# Substitutions in a minibinder against a rust fungus retropepsin-like protein

The target is a retropepsin domain-containing protein from Austropuccinia psidii MF-1, the myrtle rust fungus.

Target sequence: MTVCIDNSQHPLIIDSGAHCSIVATNCLDNHFPNWEKQLLPTKAKNFESASGKITSIGTIIKEIIIPHRKGNIGLNPQFVVLDDSHIQGFLLGTNYQRMYGIDIYNSRNRHITIGTNKEKKF

Starting design, an 80-residue minibinder: SAMVERLREENDELAERIIRLKERRQRLHPGPLSPAERALFDRLISMNYEIRKALARGTFDAAGFAAFKRLLAEEEAKDQ

Backbone model:
């Protein structure tokens, strides 16, 4: 889905197969100048990728604005920063899907709801 | 040195406290952050970053670190 981060539109991938929320360094390099100044330390996590094990560089918190005609939604997930070219931008894992109440409906009219009352469809 | 490593560990724990504070406020007030809240978290994250970079250079701003800890504690107390 398309979201707003730092006043620019970016794809957000909602990944039911990922436990953690992830962003690649190349996405940060291309779109977010001086992102390293926002880097927070991590509890050194090892991650598996197509090219082997990768250690997290740190984490970054980005406010995600999801536009909606009934009022925008703001989320503040912490993304693990990885140096992996296979990662396509910002991936929102199950950790924050559960925290924010994100449900994905795989029916003929596929959509996403956010929050417990499901008033807003995306 | 052992002192630098201890300070780094303390600063890393403060970073975890920034994260928990932001998550708590998001739960209390869903929706986009106010400009004041954005400025607050940007400032806290910047203070944490500057301390971490100074320790990597082998320097330490004790007054800056004390100011950082005080600001974070004050903001945490507002949610009590």
């Amino acid at each position: 889905m398309t979201v707003c981060i730092d006043n620019s539109q970016h794809p957000l991938i909602i990944d039911s197969g990922a436990h953690c929320s992830i962003v690649a360094t190349n996405c940060l390099d291309n779109h977010f100048p001086n992102w390293e100044k926002q880097l927070l330390p991590t509890k050194a996590k090892n991650f598996e990728s197509a090219s082997g094990k990768i250690t997290s560089i740190g984490t970054i918190i980005k406010e995600i604005i999801i536009p909606h005609r009934k009022g925008n939604i703001g989320l503040n997930p912490q993304f693990v920063v990885l140096d992996d070219s296979h990662i396509q931008g910002f991936l929102l894992g199950t950790n924050y899907q559960r925290m924010y109440g994100i449900d994905i409906y795989n029916s003929r009219n596929r959509h996403i709801t956010i929050g417990t009352n499901k008033e807003k469809k995306f | 040195s052992a002192m630098v490593e201890r300070l780094r560990e303390e600063n890393d724990e403060l970073a975890e406290r920034i994260i928990r504070l932001k998550e708590r406020r998001q739960r209390l007030h869903p929706g986009p952050l106010s400009p004041a809240e954005r400025a607050l978290f940007d400032r806290l994250i910047s203070m944490n970053y500057e301390i971490r970079k100074a320790l990597a250079r082998g320097t330490f701003d004790a007054a800056g670190f004390a100011a950082f800890k005080r600001l974070l504690a004050e903001e945490e107390a507002k949610d009590q």

The site on the target includes the stretch from K37 to P41, where a helix runs into a loop, and a neighbouring surface bearing I61, E63, N76 and Q78, bordered by Y96 and Y100. The binder meets this mix of nonpolar and polar groups with two helices and their connecting loop.

Each variant is made from, and compared with, the current lead, the best design so far. All structures and binding effects here are computed rather than measured, and may be mistaken.

## R52K

Replacing the binder's R52 with lysine ranks worse than the starting design. This helix 2 arginine hydrogen-bonds to the backbone of target L39. Lysine keeps the charge but has a shorter reach and a different hydrogen-bonding geometry. The variant cannot be placed reliably on the target, so whether that difference is responsible remains unclear.

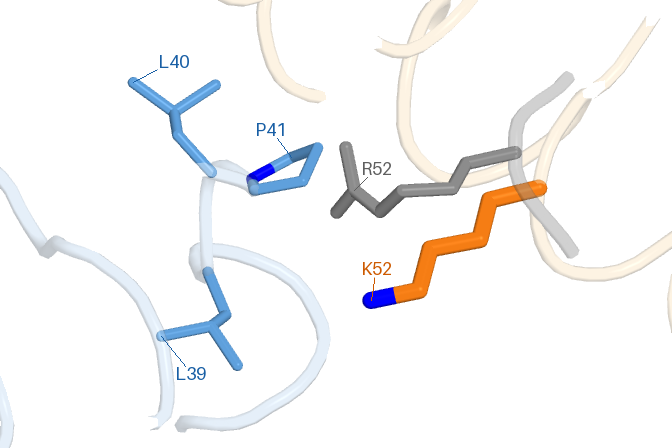
R52K near target L39, L40 and P41, with the old side chain in gray, the new one in orange and target residues in blue. Only one of the repeated predictions is pictured each time, with dashes for its possible hydrogen bonds; the text counts only contacts that most of the models share.

## L33M

L33M, in the binder's loop, ranks about the same and is not kept. Methionine loses leucine's contact with target N76, but still rests against target E63 and hydrogen-bonds to it through the binder's backbone. Such a bond needs no particular side chain, which may explain the tolerance.

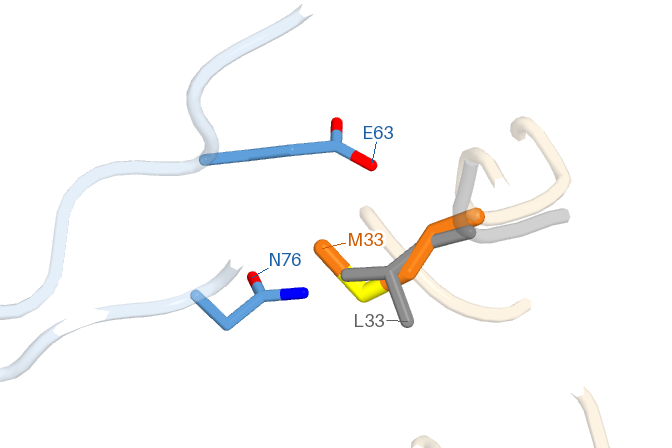
L33M beside target E63 and N76.

## D12F and Y49E

Together, D12F and Y49E rank far worse. In the current lead, D12 on helix 1 lies against target P41, and Y49 on helix 2 against target K37. One substitution adds an aromatic ring and the other trades a ring for a charge. With no dependable model of the complex, neither can be singled out.

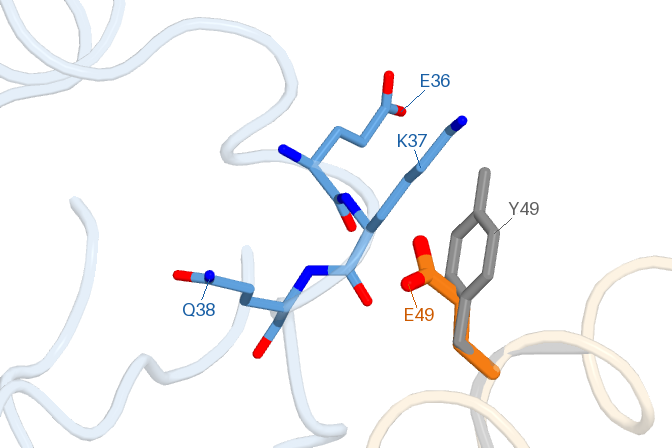
Y49E near target E36, K37 and Q38, with the variant overlaid on the earlier design's pose.

## I19F

The I19F variant ranks far worse. Isoleucine on helix 1 sits against target L40 and Q78, whereas phenylalanine leaves the binder's placement uncertain. Both are hydrophobic, so shape is the likelier problem: a large, rigid ring may not fit here.

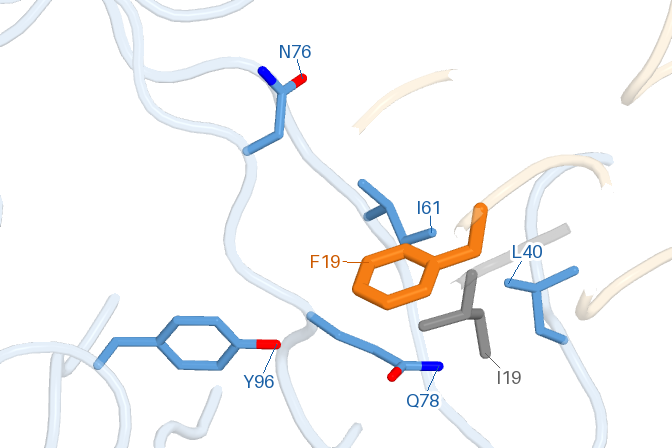
I19F among target L40, I61, N76, Q78 and Y96.

## I45L

With I45L on helix 2, the design ranks worse. Isoleucine touches both Q38 and L40 of the target, while leucine keeps only L40. These side chains are isomers, so simply moving a branch seems enough to loosen the fit.

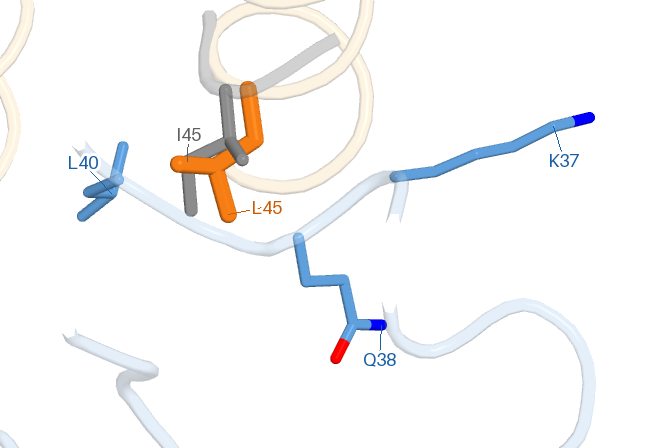
I45L beside target K37, Q38 and L40.

## A15M and I45L

Combining A15M with I45L ranks far worse. The binder's small A15 normally lies against target P41, and I45 against target Q38 and L40; the variant has no trustworthy docked structure. Since I45L alone costs less, methionine probably adds to the damage, perhaps by crowding a close approach of helix 1.

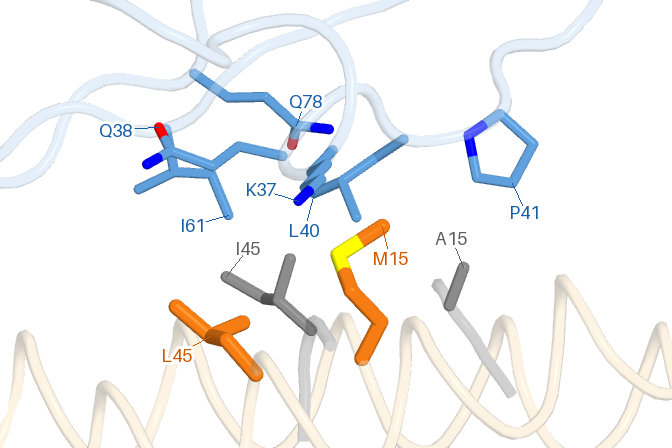
I45L and A15M with target K37, Q38, L40, P41, I61 and Q78.

## E16K and I45E

E16K paired with I45E ranks far worse. Binder E16 only grazes target P41 and K43, while I45 covers target Q38 and L40. The new contacts cannot be read with confidence. Placing a carboxylate against leucine is a plausible penalty, although the charge reversal at position 16 could contribute.

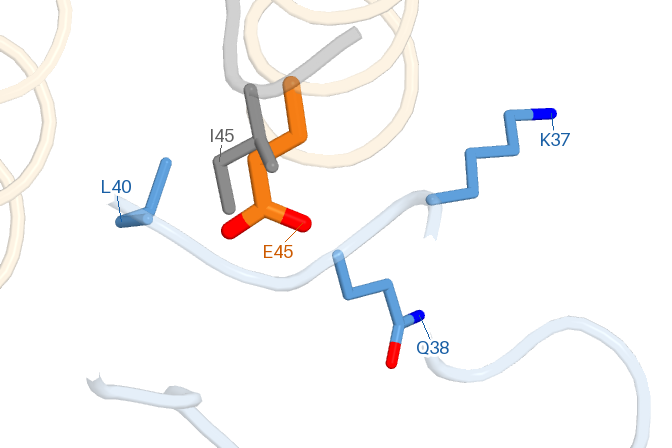
I45E near target K37, Q38 and L40.

## Y49S

Shrinking binder Y49 to serine ranks worse. Tyrosine's packing against target K37 gives way to a hydrogen bond with that residue's backbone, and binder P32 loses contact with target G74. The new bond apparently does not repay the loss of the ring's broad surface.

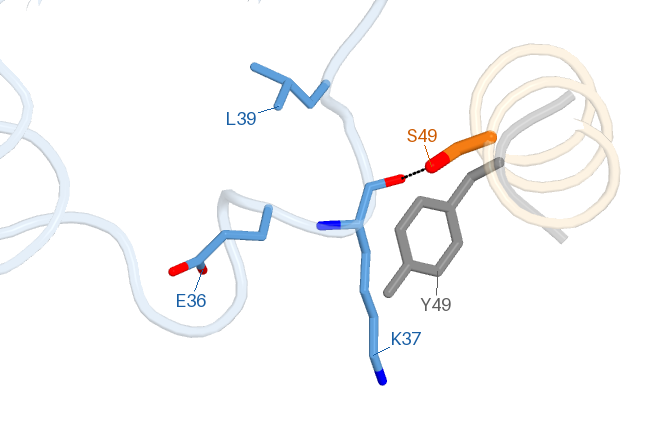
Y49S beside target E36, K37 and L39.

## P32T and N48Y

The variant carrying P32T and N48Y ranks far worse. Binder P32 nestles against target I65, N72, I73 and G74, while N48 on helix 2 just brushes target L40 and P41. No reliable complex emerges for the variant. Losing proline could loosen the loop, or tyrosine could crowd the interface, but the effects cannot be separated.

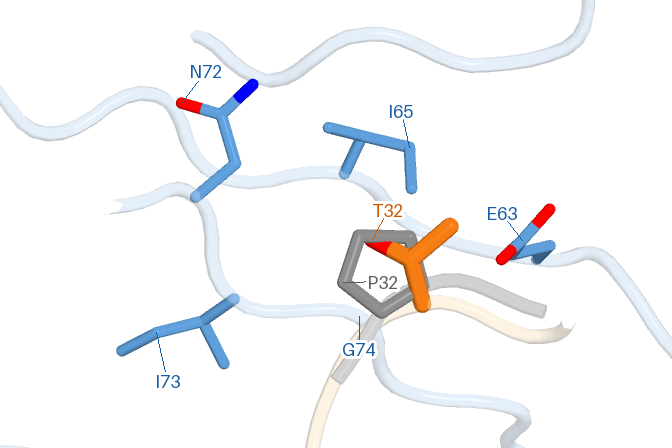
P32T near target I65, N72, I73 and G74, with the variant overlaid on the earlier design's pose.

## D12N

D12N ranks better and becomes the current lead. Asparagine touches target P41 just as aspartate does, and the contact changes lie elsewhere. Binder A15 now reaches target L40, and binder E16 meets target T42 and hydrogen-bonds to the backbone of target K43. In exchange, binder K22 loses its hydrogen bond to target N76, Q26 its bond to the target G74 backbone, and P32 its contact with target I65.

Removing a charge while keeping nearly the same shape may let helix 1 settle closer to the target's loop. Subsequent variants are built on this background.

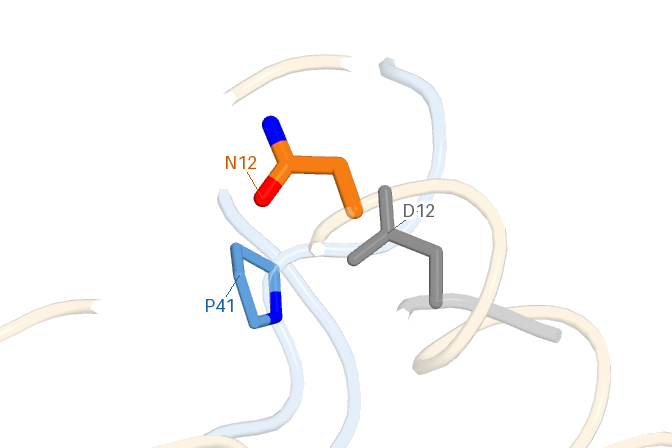
D12N against target P41.

## E23R and Q26M

Introducing E23R and Q26M ranks far worse. In the current lead, these helix 1 residues hydrogen-bond to target Q78 and Y100, respectively. Arginine reverses a charge and methionine removes a polar amide, so either could disturb those bonds, though the variant's placement is too uncertain to tell.

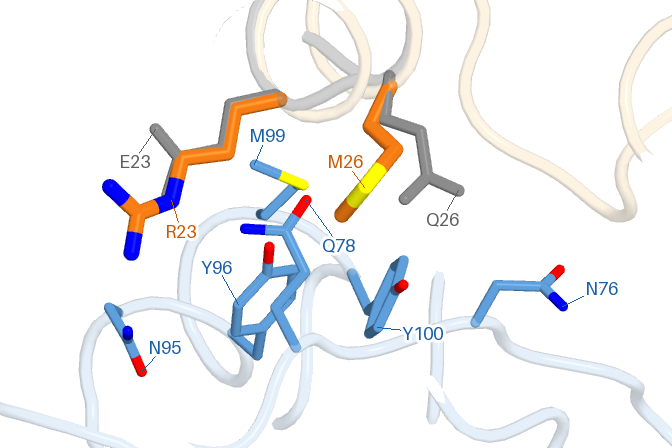
Q26M and E23R near target N76, Q78, Y96, M99 and Y100, with the variant overlaid on the earlier design's pose.

## I19L

I19L leaves the ranking about level, and the current lead stands. Leucine retains isoleucine's contacts with target L40, T59, I61 and Q78, adds target T42, and hydrogen-bonds to Q78 through its own backbone. Binder E23 gains contact with target M99, but K22 stops packing against target Q78 and L33 loses its backbone bond to target N76. The gains and losses seem to cancel.

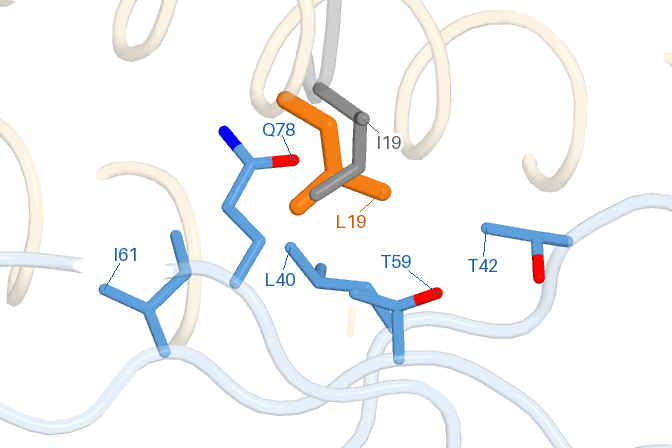
I19L among target L40, T42, T59, I61 and Q78.

## E50Q

The helix 2 substitution E50Q ranks worse. Neither side chain makes a lasting contact with the target, so the contacts do not explain this result.

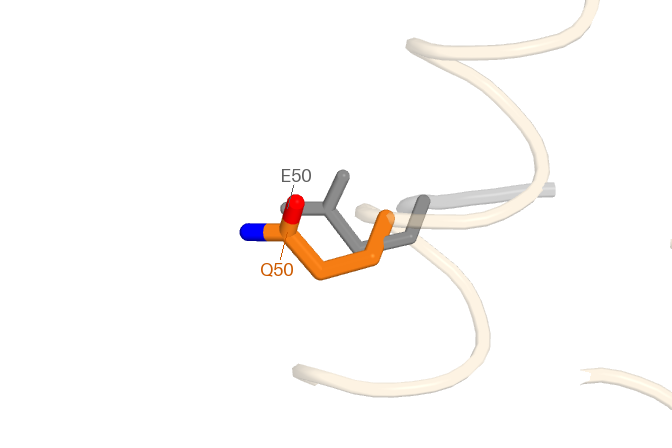
E50Q on the binder, with no target residue close enough to draw.

## N12S and L33A

N12S with L33A ranks far worse. Serine replaces asparagine's packing against target P41 with a hydrogen bond to its backbone. Alanine gives up leucine's packing and backbone bond to target N76, bonding to target E63 instead.

The polar network shifts too. Binder K22 loses its bond to the target N76 backbone and its packing against target Q78, Q26 switches its bond from target Y100 to N76, and E23 gains one to target Y96. Lost packing may outweigh the new bonds, but neither substitution is tested alone.

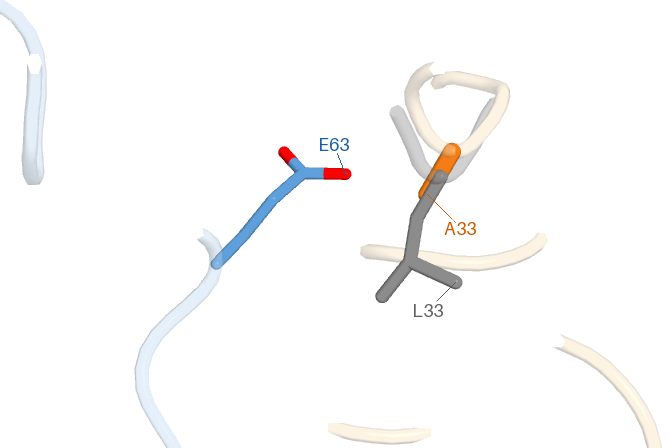
L33A beside target E63, with the old binder overlaid on the new pose.

## I19L and K22H

Together, I19L and K22H rank far better, and both join D12N in the current lead. L19 keeps the contacts with target L40, T59, I61 and Q78 and adds a bond from its backbone to Q78. Like lysine, H22 lies against target I61 and Q78 and hydrogen-bonds to Q78 and the N76 backbone, but it also bonds to the N76 side chain. Binder Q26 gains contact with target N76, while L33 loses its backbone bond there.

Because I19L alone makes little difference on the same background, the gain probably comes from histidine, possibly in cooperation with leucine. Its compact ring can both donate and accept hydrogen bonds, which may suit the two target amides better than a flexible, charged lysine.

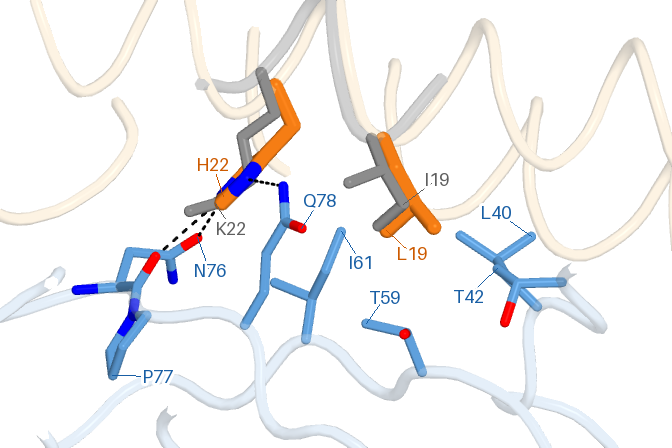
I19L and K22H with target L40, T59, I61, N76 and Q78.

## E16Y

With E16Y, the ranking is essentially unchanged, so glutamate stays. Glutamate touches target T42 and bonds to the K43 backbone; tyrosine spreads across target P41, T42 and K43 and bonds to the T42 backbone. Losses elsewhere may offset this broader coverage, as binder A15 and N48 leave target L40, and Y49 leaves target E36.

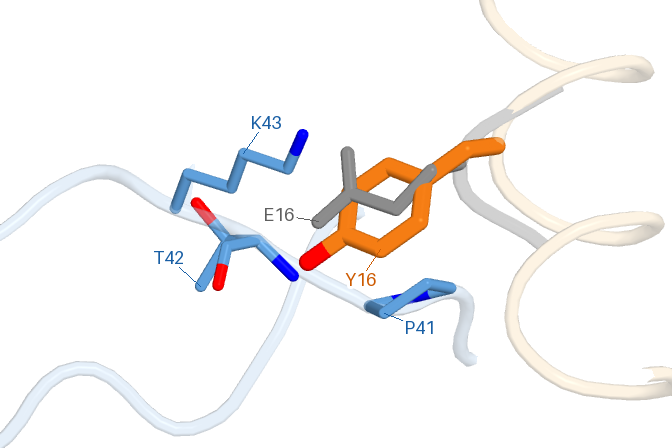
E16Y alongside target P41, T42 and K43.

## E16A

E16A ranks about even with the current lead and is not adopted. Alanine gives up the contacts with target T42 and K43, and binder N12 no longer touches target P41. Those contacts appear to contribute little in this background.

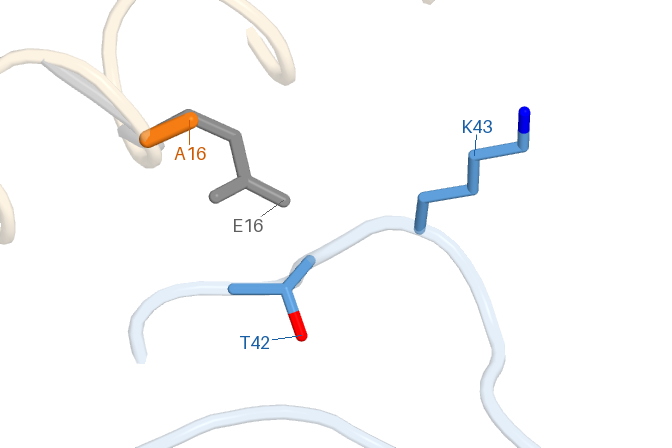
E16A near target T42 and K43.

## R52P

Substituting proline for binder R52 makes no clear difference to the ranking, and arginine is retained. Proline keeps neither the hydrogen bonds to the backbones of target E36 and L39 nor the contact with target P41. Arginine thus seems dispensable here, despite the earlier cost of R52K. The improved helix 1 contacts may compensate, but the backgrounds differ and the cause is unresolved.

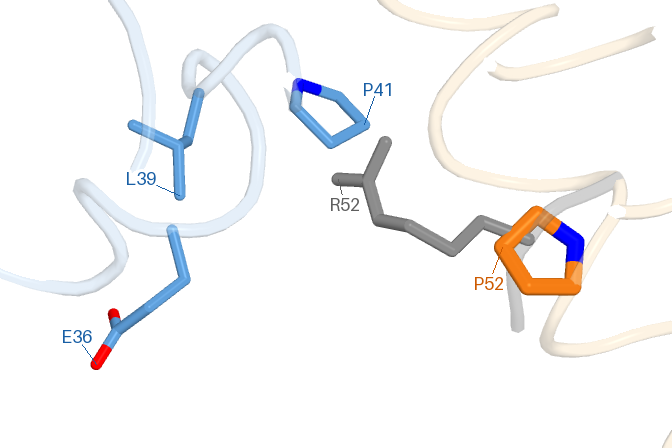
R52P near target E36, L39 and P41.

## H22R and L33T

The pair H22R and L33T ranks far worse. Arginine still touches target I61 and bonds to the N76 side chain, but loses histidine's contacts with target Q78 and the N76 backbone. Threonine trades packing against target N76 for hydrogen bonds to target E63.

Binder Q26 and P32 gain contacts around target G74, I65 and N72, while A15 and E16 lose theirs with target L40, T42 and K43. This suggests a less favourable seating of the binder, which either substitution could cause.

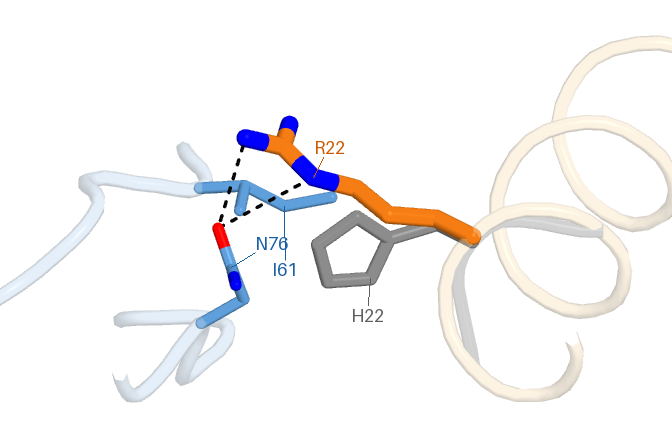
H22R beside target I61 and N76, with the old binder overlaid on the new pose.

## The design with D12N, I19L and K22H

The best design overall carries D12N, I19L and K22H. It ranks far better than the start, and its interface is predicted with confidence.

Final sequence: SAMVERLREENNELAERILRLHERRQRLHPGPLSPAERALFDRLISMNYEIRKALARGTFDAAGFAAFKRLLAEEEAKDQ

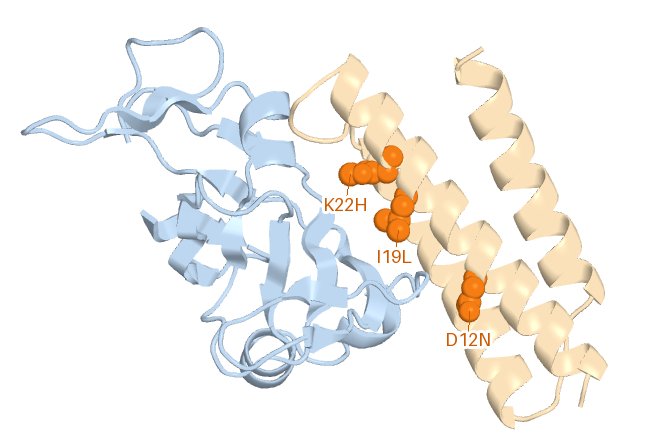
The whole final complex, with the target in pale blue, the binder in pale orange and side chains that differ from the start as orange spheres.

## What this target wants from a binder

The predictions favor an interface centred on helix 1. Binder position 19 suits leucine or isoleucine against target L40, T59, I61 and Q78. Histidine is favored at 22, where it covers target I61 while hydrogen-bonding to N76 and Q78. Near target P41, neutral asparagine is preferred to aspartate at binder position 12, and position 15 is probably best kept small.

On helix 2, the predictions favor isoleucine at 45 against target Q38 and L40, and tyrosine at 49 against target E36 and K37. Binder loop position 33 accepts leucine or methionine. Binder Q26, P32 and R38, the last forming a salt bridge with target E63, are reasonable to keep, though none is tested alone. Position 16 is permissive in the final design, and position 52 tolerates proline there.

The changes to avoid are phenylalanine at 19, leucine at 45 and serine at 49, along with the less easily explained E50Q and, in the starting background, R52K. More broadly, variants that trade close packing for new hydrogen bonds tend to lose predicted binding, while the largest gain adds hydrogen bonds and keeps most of the packing.